User: The target is an HTH marR-type domain-containing protein from the Terrabacteria group.

Target sequence: MSTIVSGVSTLHGALRAAERCWLRHLDAALCARQLSADQWAMLSNLSDDSGITMTDLATRAQLPPSSATRHADFLADRGLIFRIAAAEDRRRILIGLSDLGVALVHSVRAEESRMEEELRKRIGAERHADLLRLLEQVVEAPALG

Starting minibinder: SPITEEEAIELIVGFLIRKGLLDEDSPDYEKDVQRVVSSIRSFLSLLSPEQRQRSMERLARLAKRD

Computed backbone of the complex, before any changes:
């Protein structure tokens, strides 16, 4: 784009520009930790002290089943997740974070928190809170729905 | 006192039954339980003794959350 992508001519364009900027910083943090975006999608959908089925994880991460299985193998080989299989059926495989997985997820979350704080400093805490509130209203608008 | 491997396994089996991932009335129940046991032991075998203890405690907490 030869013009300013973040020119805010429409809400849609502004949201795309903001998201691309945020993802660029997040991707750098993931690369430093040898994680792909898909692997992060899987890890970030696992809680510290609970597990979900492999099928539910793939759905939450928005990954095809074969991709989710391949990434789960990689994450398990790195010791970041555990798998407890009552059967070979993906619906009966429980997935959860290991201690190392929790630590890794928390380190990425800390980077995200730092990014959020920098934004808050740049635009001000009140404007930041207002922005989030307005975006919630946009998501709930029937016409956009 | 530290949780034992047998206690962690027992908690996970109970959890899986409550979640419908194991069926006590299935003719395959004993076989399915052994799969669960093997999965847990395989995971723990990759860990140092200290890591193994922490992981067993984590599994126990997972089994109690629901």
């Amino acid at each position: 784009m030869s013009t300013i992508v973040s020119g805010v001519s429409t809400l849609h364009g502004a949201l795309r520009a903001a998201e691309r900027c945020w993802l660029r910083h997040l991707d750098a943090a993931l690369c430093a930790r040898q994680l792909s975006a898909d692997q992060w999608a899987m890890l970030s959908n696992l809680s510290d002290d609970s597990g979900i089925t492999m099928t539910d994880l793939a759905t939450r991460a928005q990954l095809p089943p074969s991709s989710a299985t391949r990434h789960a193998d990689f994450l398990a080989d790195r010791g970041l997740i555990f798998r407890i299989a009552a059967a070979e059926d993906r619906r009966r495989i429980l997935i959860g974070l290991s201690d190392l997985g929790v630590a890794l997820v928390h380190s990425v979350r800390a980077e995200e928190s730092r990014m959020e704080e920098e934004l808050r400093k740049r635009i001000g805490a009140e404007r930041h809170a207002d922005l989030l509130r307005l975006l919630e209203q946009v998501v709930e608008a029937p016409a956009l729905g | 006192s530290p949780i034992t491997e047998e206690e962690a396994i027992e908690l996970i089996v109970g959890f899986l039954i409550r979640k419908g991932l194991l069926d006590e009335d299935s003719p395959d129940y004993e076989k399915d339980v052994q799969r669960v046991v093997s999965s847990i032991r395989s995971f723990l075998s990759l860990l140092s003794p200290e890591q193994r203890q922490r992981s067993m405690e984590r599994l126990a907490r997972l089994a109690k959350r629901d």

Expert: All structures and binding outcomes here are computed predictions, with no experiments behind them.

User: What does Asp32Asn + Glu57Asp do to the starting binder?

Expert: Predicted binding is essentially unchanged, so the start remains the baseline. In helix 2, Asp32 only grazes target Ala86 and Arg92, while Asn32 rests against target Ala86 and Ala87, to no evident benefit. Position 57, in helix 3, has no lasting contact either way.

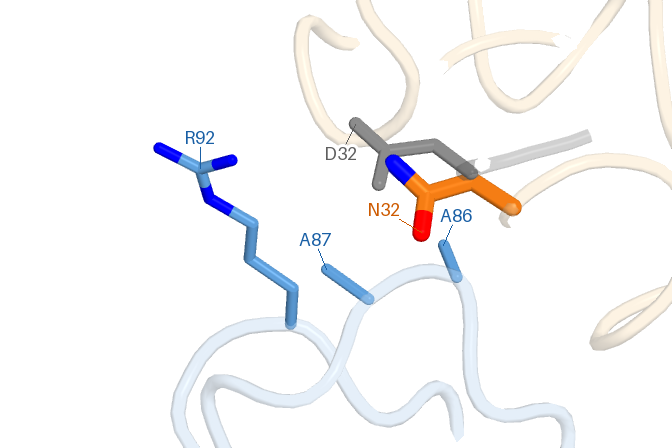
Asp32Asn near target Ala86, Ala87 and Arg92, with the old side chain gray, the new one orange and target residues blue. Dashes in these pictures mark polar contacts in a single prediction; the text goes by what most predictions agree on, which may be fewer bonds.

User: What about Ser39Tyr?

Expert: Predicted affinity decreases. Ser39, in helix 2, sits against target Ile84 and hydrogen-bonds to the backbone of target Ala85. The tyrosine design cannot be placed reliably, so crowding by the ring is only a possible explanation.

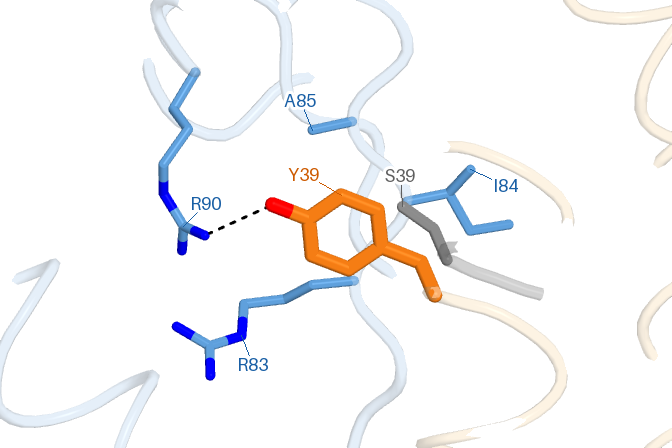
Ser39Tyr beside target Arg83, Ile84 and Ala85.

User: And next door, Ile40Lys?

Expert: It is predicted to destabilize the complex greatly. Ile40 makes a hydrophobic contact with target Ile84, and the lysine design has no dependable bound structure. Burying a charge there is probably costly.

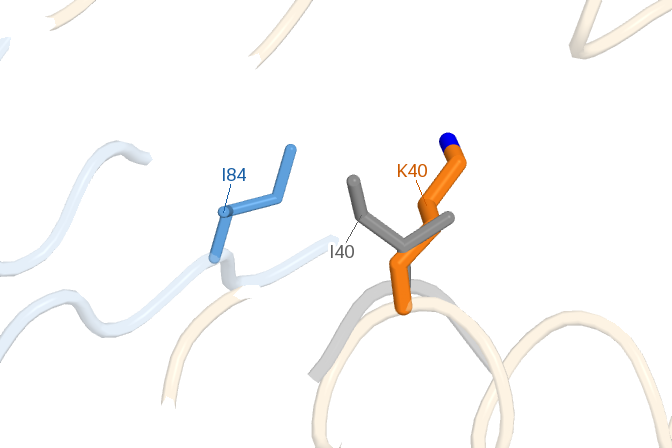
Ile40Lys overlaid on the baseline pose, by target Ile84.

User: How does Leu47Phe fare?

Expert: This design is predicted to bind much more tightly and becomes the baseline. Leu47, in a binder loop, has no steady partner, whereas Phe47 lies against target Gly79 and Leu100. The broad ring seems to reach a surface that leucine misses.

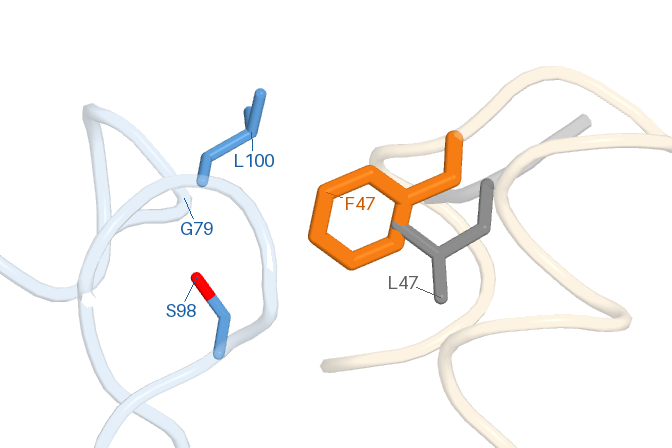
Leu47Phe with target Gly79, Ser98 and Leu100.

User: From there, what does Phe47Ile do?

Expert: Predicted binding is weaker, so Phe47 stays. Isoleucine loses the contacts with target Gly79 and Leu100, suggesting that a hydrophobic side chain also needs the ring's reach or shape here.

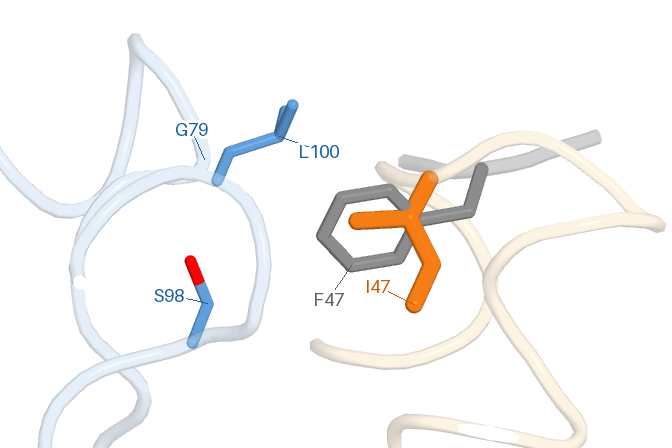
Phe47Ile with target Gly79, Ser98 and Leu100.

User: What happens with Leu59Lys in helix 3?

Expert: Predicted affinity decreases sharply. Leu59 rests on target Phe82, and with lysine the binding mode is uncertain. A charged group likely suits this aromatic patch poorly.

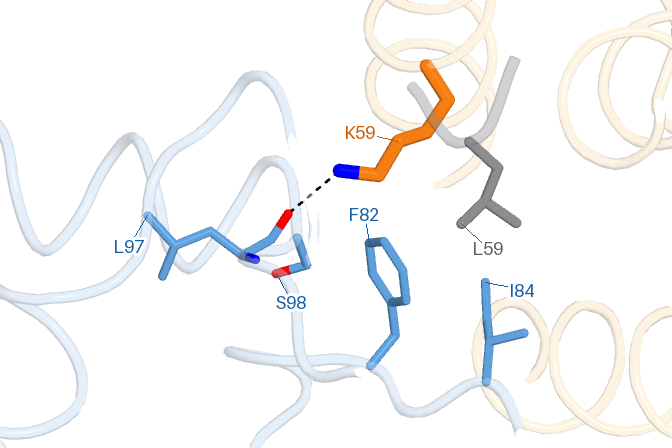
Leu59Lys near target Phe82, Ile84 and Leu97.

User: And Arg65Gln, near the binder's C-terminus?

Expert: Predicted affinity increases, and Gln65 joins Phe47 in the baseline. Arg65 forms a salt bridge with target Asp49, while glutamine hydrogen-bonds to that residue's backbone. The shorter, neutral side chain may fit this target loop more comfortably.

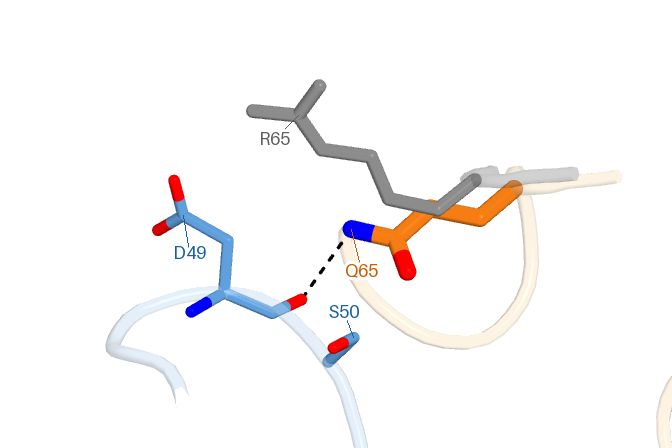
Arg65Gln beside target Asp49 and Ser50.

User: What comes of Leu22Ile + Gln65Ser?

Expert: The pair is predicted to bind more weakly. In a binder loop, Ile22 settles against target Ala86, which Leu22 only skims, but Ser65 loses the hydrogen bond to target Asp49. Serine may be too short, though neither mutation is assessed alone.

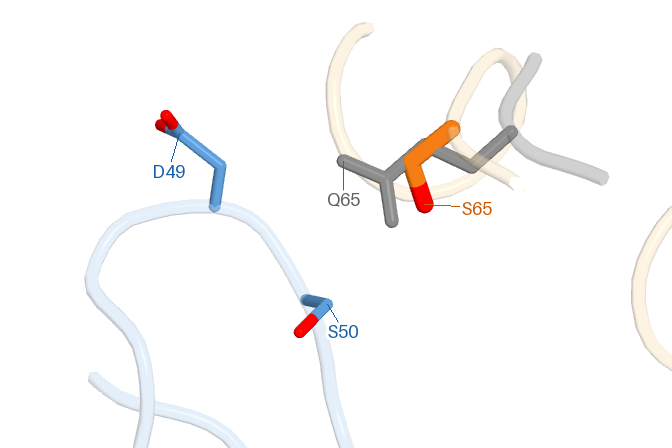
Gln65Ser beside target Asp49 and Ser50.

User: How about Ser39Gln + Met56Ala?

Expert: Predicted binding is much weaker. Gln39 keeps serine's contacts, yet binder Val36 loses its backbone hydrogen bond with target Ala85, and binder Ile12 leaves target Ile84. Position 56, in helix 3, has no steady target contact in either form. Glutamine might displace helix 2, or alanine might loosen the binder's fold.

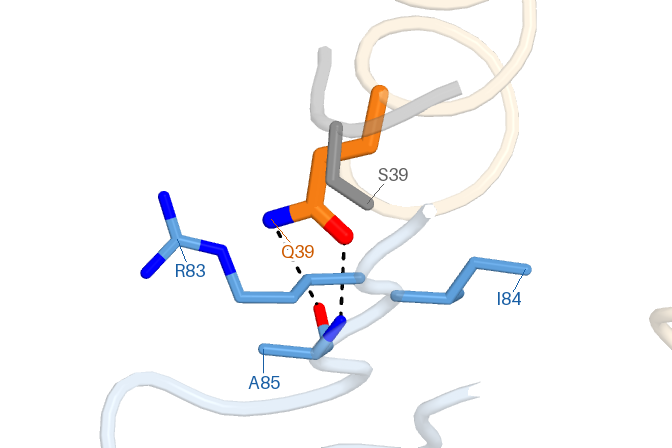
Ser39Gln with target Arg83, Ile84 and Ala85.

User: What does Ser39Trp + Arg58Leu give?

Expert: Together they are predicted to destabilize the complex severely. In helix 3, Arg58 forms a salt bridge with target Asp99 and hydrogen-bonds to the target backbone at Asp48 and Leu97. Leucine's side chain can do neither, and tryptophan may crowd serine's site. The new pose is unreliable, and either mutation could be responsible.

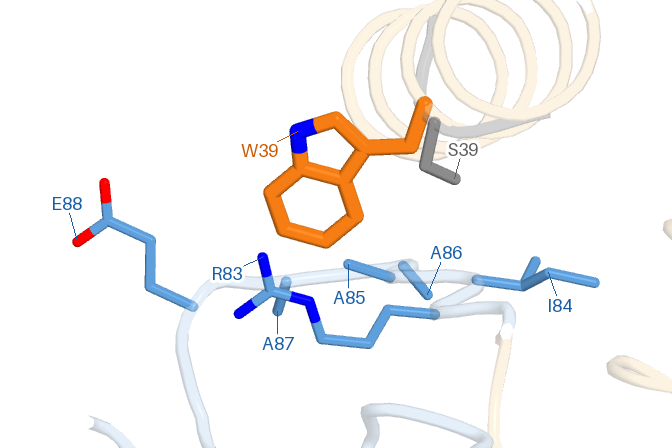
Ser39Trp overlaid on the baseline pose, along target Arg83 to Glu88.

User: And Phe47Tyr?

Expert: Predicted affinity decreases. Tyrosine preserves the packing against target Gly79 and Leu100 and adds a hydrogen bond to the Gly79 backbone. Binder Arg58 loses its bond to target Leu97, but it and binder Arg61 gain salt bridges to target Asp49. These contacts do not readily explain the result.

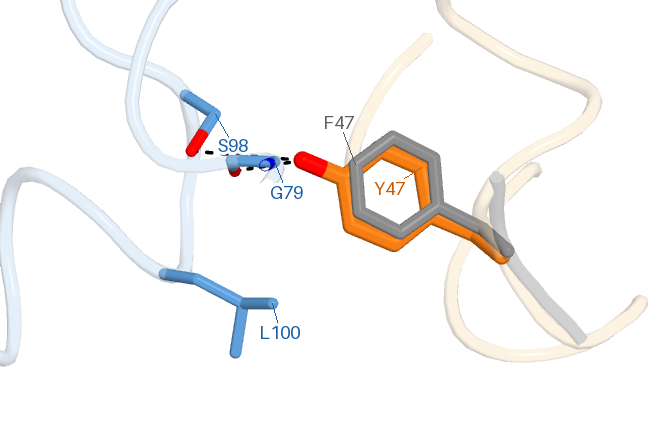
Phe47Tyr near target Gly79, Ser98 and Leu100.

User: What is the effect of Leu21Tyr + Ser39Trp?

Expert: This design is predicted to bind far more weakly. Binder loop residue Leu21 touches target Leu94 in the baseline, but the new contacts are too uncertain to describe. Bulk at position 39 is again a suspect, although Tyr21 may contribute.

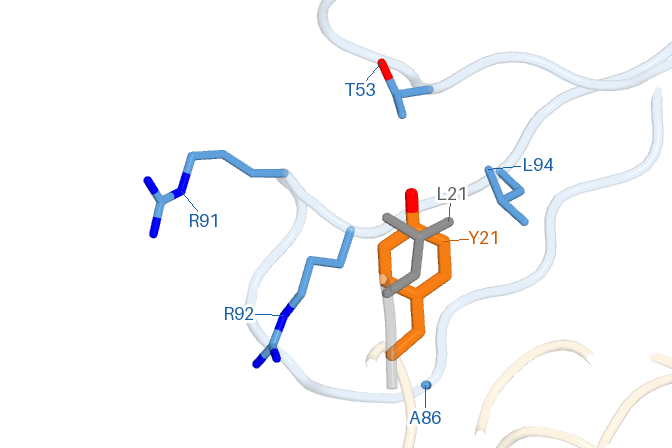
Leu21Tyr among target Thr53, Arg92 and Leu94.

User: What about Leu62Asn in helix 3?

Expert: There is a large decrease in predicted affinity. Asparagine still touches target Ser50 and Phe82, as leucine does, but the hydrogen bonds from binder Val36 to target Ala85 and from binder Gln65 to target Asp49 disappear. A polar amide is probably a poor partner for the aromatic ring.

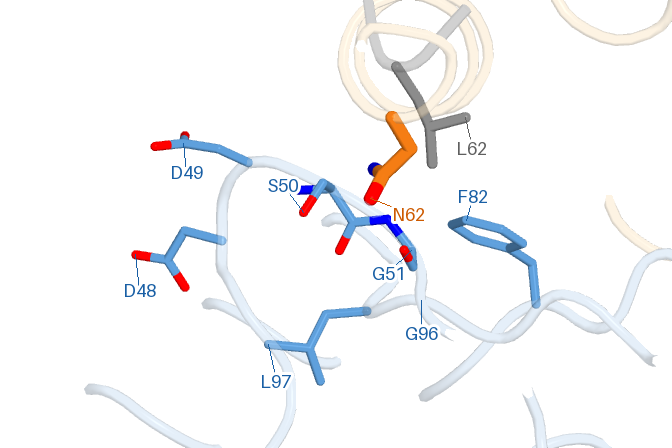
Leu62Asn near target Asp49, Ser50 and Phe82.

User: How does Leu16Phe + Arg58Lys compare?

Expert: The pair is predicted to stabilize the complex, and both mutations enter the baseline. In helix 1, Leu16 touches only target Leu94, while Phe16 also reaches target Ile84 and Ala86. Lys58 retains arginine's hydrogen bonds and salt bridge. The wider hydrophobic contact is a plausible cause, but the two effects cannot be separated.

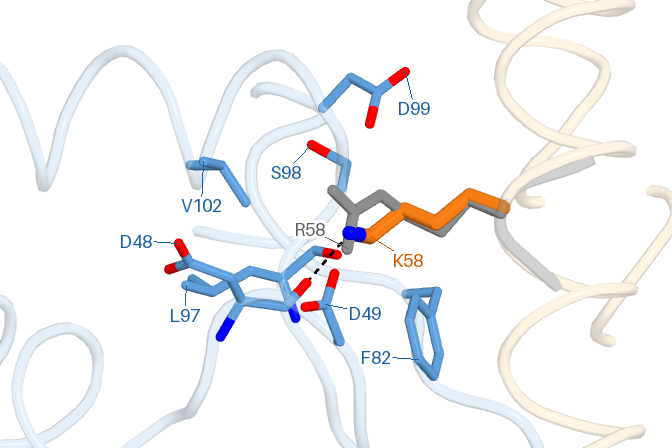
Arg58Lys among target Asp48, Leu97, Ser98 and Asp99.

User: What does Phe47Leu do in this background?

Expert: Predicted binding is weaker, so Phe47 is kept. Leucine gives up the contact with target Gly79, and binder Phe43 loses touch with target Ile81, again pointing to the value of a ring at position 47.

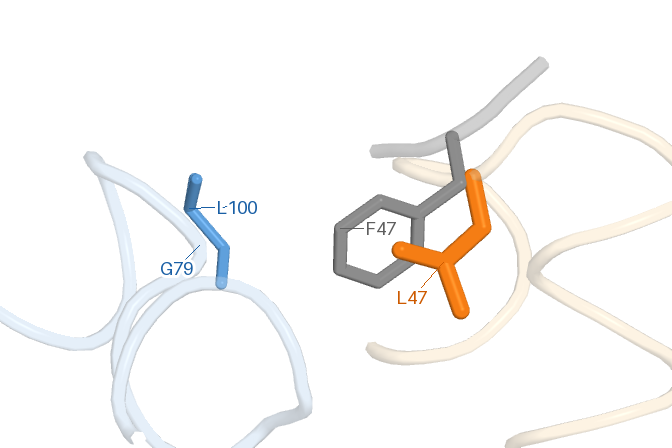
Phe47Leu by target Gly79 and Leu100.

User: And Ile12Met + Ile17Val, both in helix 1?

Expert: Predicted affinity stays about level, and the baseline stands. Met12 only brushes target Ile84, where Ile12 packs steadily, but binder Leu59 now reaches that residue, perhaps compensating. Neither side chain at position 17 makes a lasting target contact.

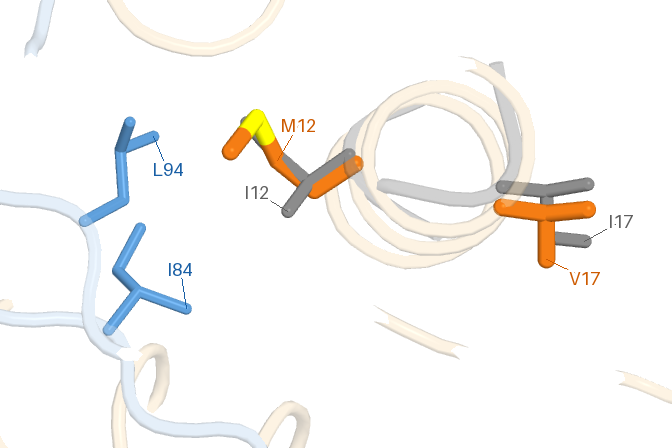
Ile12Met + Ile17Val with target Ile84 and Leu94.

User: What happens with Ile40Trp?

Expert: The design is predicted to bind much more weakly. Unlike isoleucine, tryptophan hardly meets target Ile84, and binder Val36 loses its contact there too. The ring seems too large for the site.

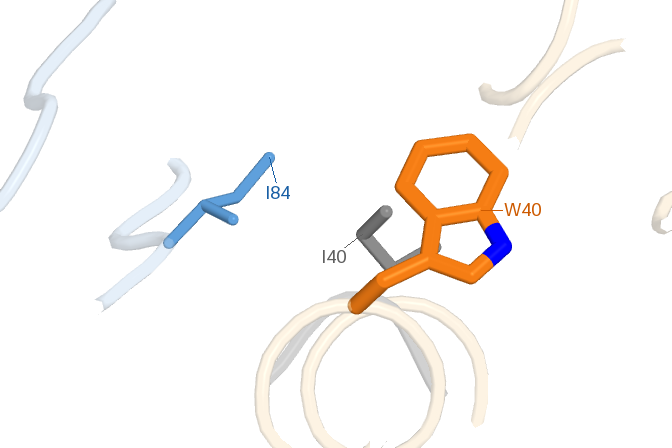
Ile40Trp beside target Ile84.

User: How about Leu59Glu?

Expert: Predicted affinity decreases steeply. Leucine packs against target Phe82, while glutamate leaves no trustworthy pose. Together with the lysine result, this suggests that the site accepts neither charge.

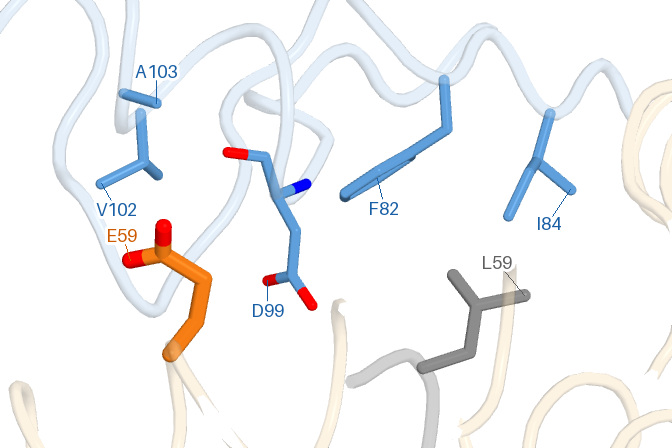
Leu59Glu overlaid on the baseline pose, near target Phe82, Ile84 and Asp99.

User: And Leu62Arg?

Expert: It is predicted to destabilize the complex greatly. Leu62 nestles against target Ser50, Phe82 and Leu94, and the arginine design cannot be positioned with confidence. As with asparagine, losing a nonpolar side chain is the likely problem.

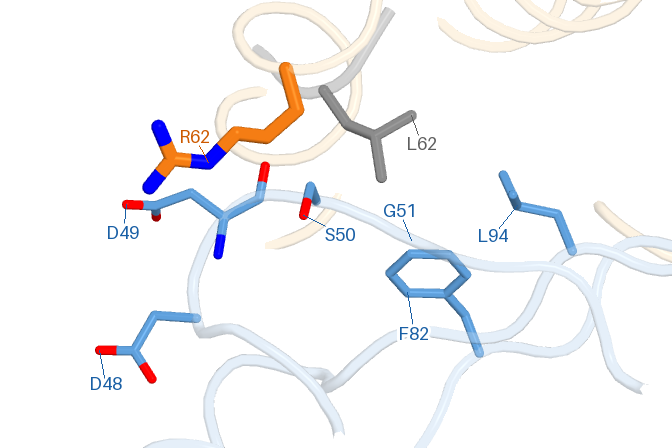
Leu62Arg overlaid on the baseline pose, near target Ser50, Phe82 and Leu94.

User: Which design comes out best overall?

Expert: The one carrying Leu16Phe + Leu47Phe + Arg58Lys + Arg65Gln. It is predicted to bind much more tightly than the start, with a confidently modelled interface.

Its sequence: SPITEEEAIELIVGFFIRKGLLDEDSPDYEKDVQRVVSSIRSFLSLFSPEQRQRSMEKLARLAKQD

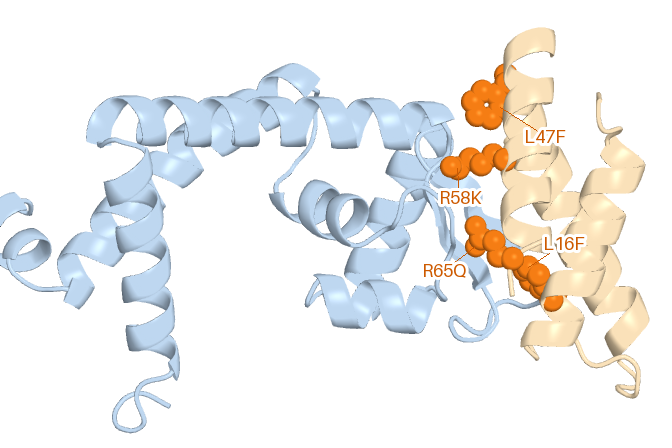
The whole final complex, with the target pale blue, the binder pale orange and side chains that differ from the start as orange spheres.

User: What does this target want from a binder?

Expert: The predictions favor well-fitted hydrophobic cover for the target's strand residues Phe82, Ile84 and Leu94. Binder Phe43, Leu59 and Leu62 meet the first, Ile12, Phe16, Val36 and Ile40 the second, and Phe15, Phe16 and Leu62 the third. At binder position 47, beside target Gly79, phenylalanine is preferred to leucine, isoleucine or tyrosine.

Around that patch, they favor hydrogen bonds to the target backbone: from the binder's small Ser39 and Val36 backbone to target Ala85, and from binder Gln65 to target Asp49. At binder position 58, either lysine or arginine supplies further hydrogen bonds and a positive charge for target Asp99.

They argue against charged or polar replacements at binder positions 40, 59 and 62, and against an oversized ring at 40. Larger residues at 39 also look best avoided, although only tyrosine is assessed there on its own.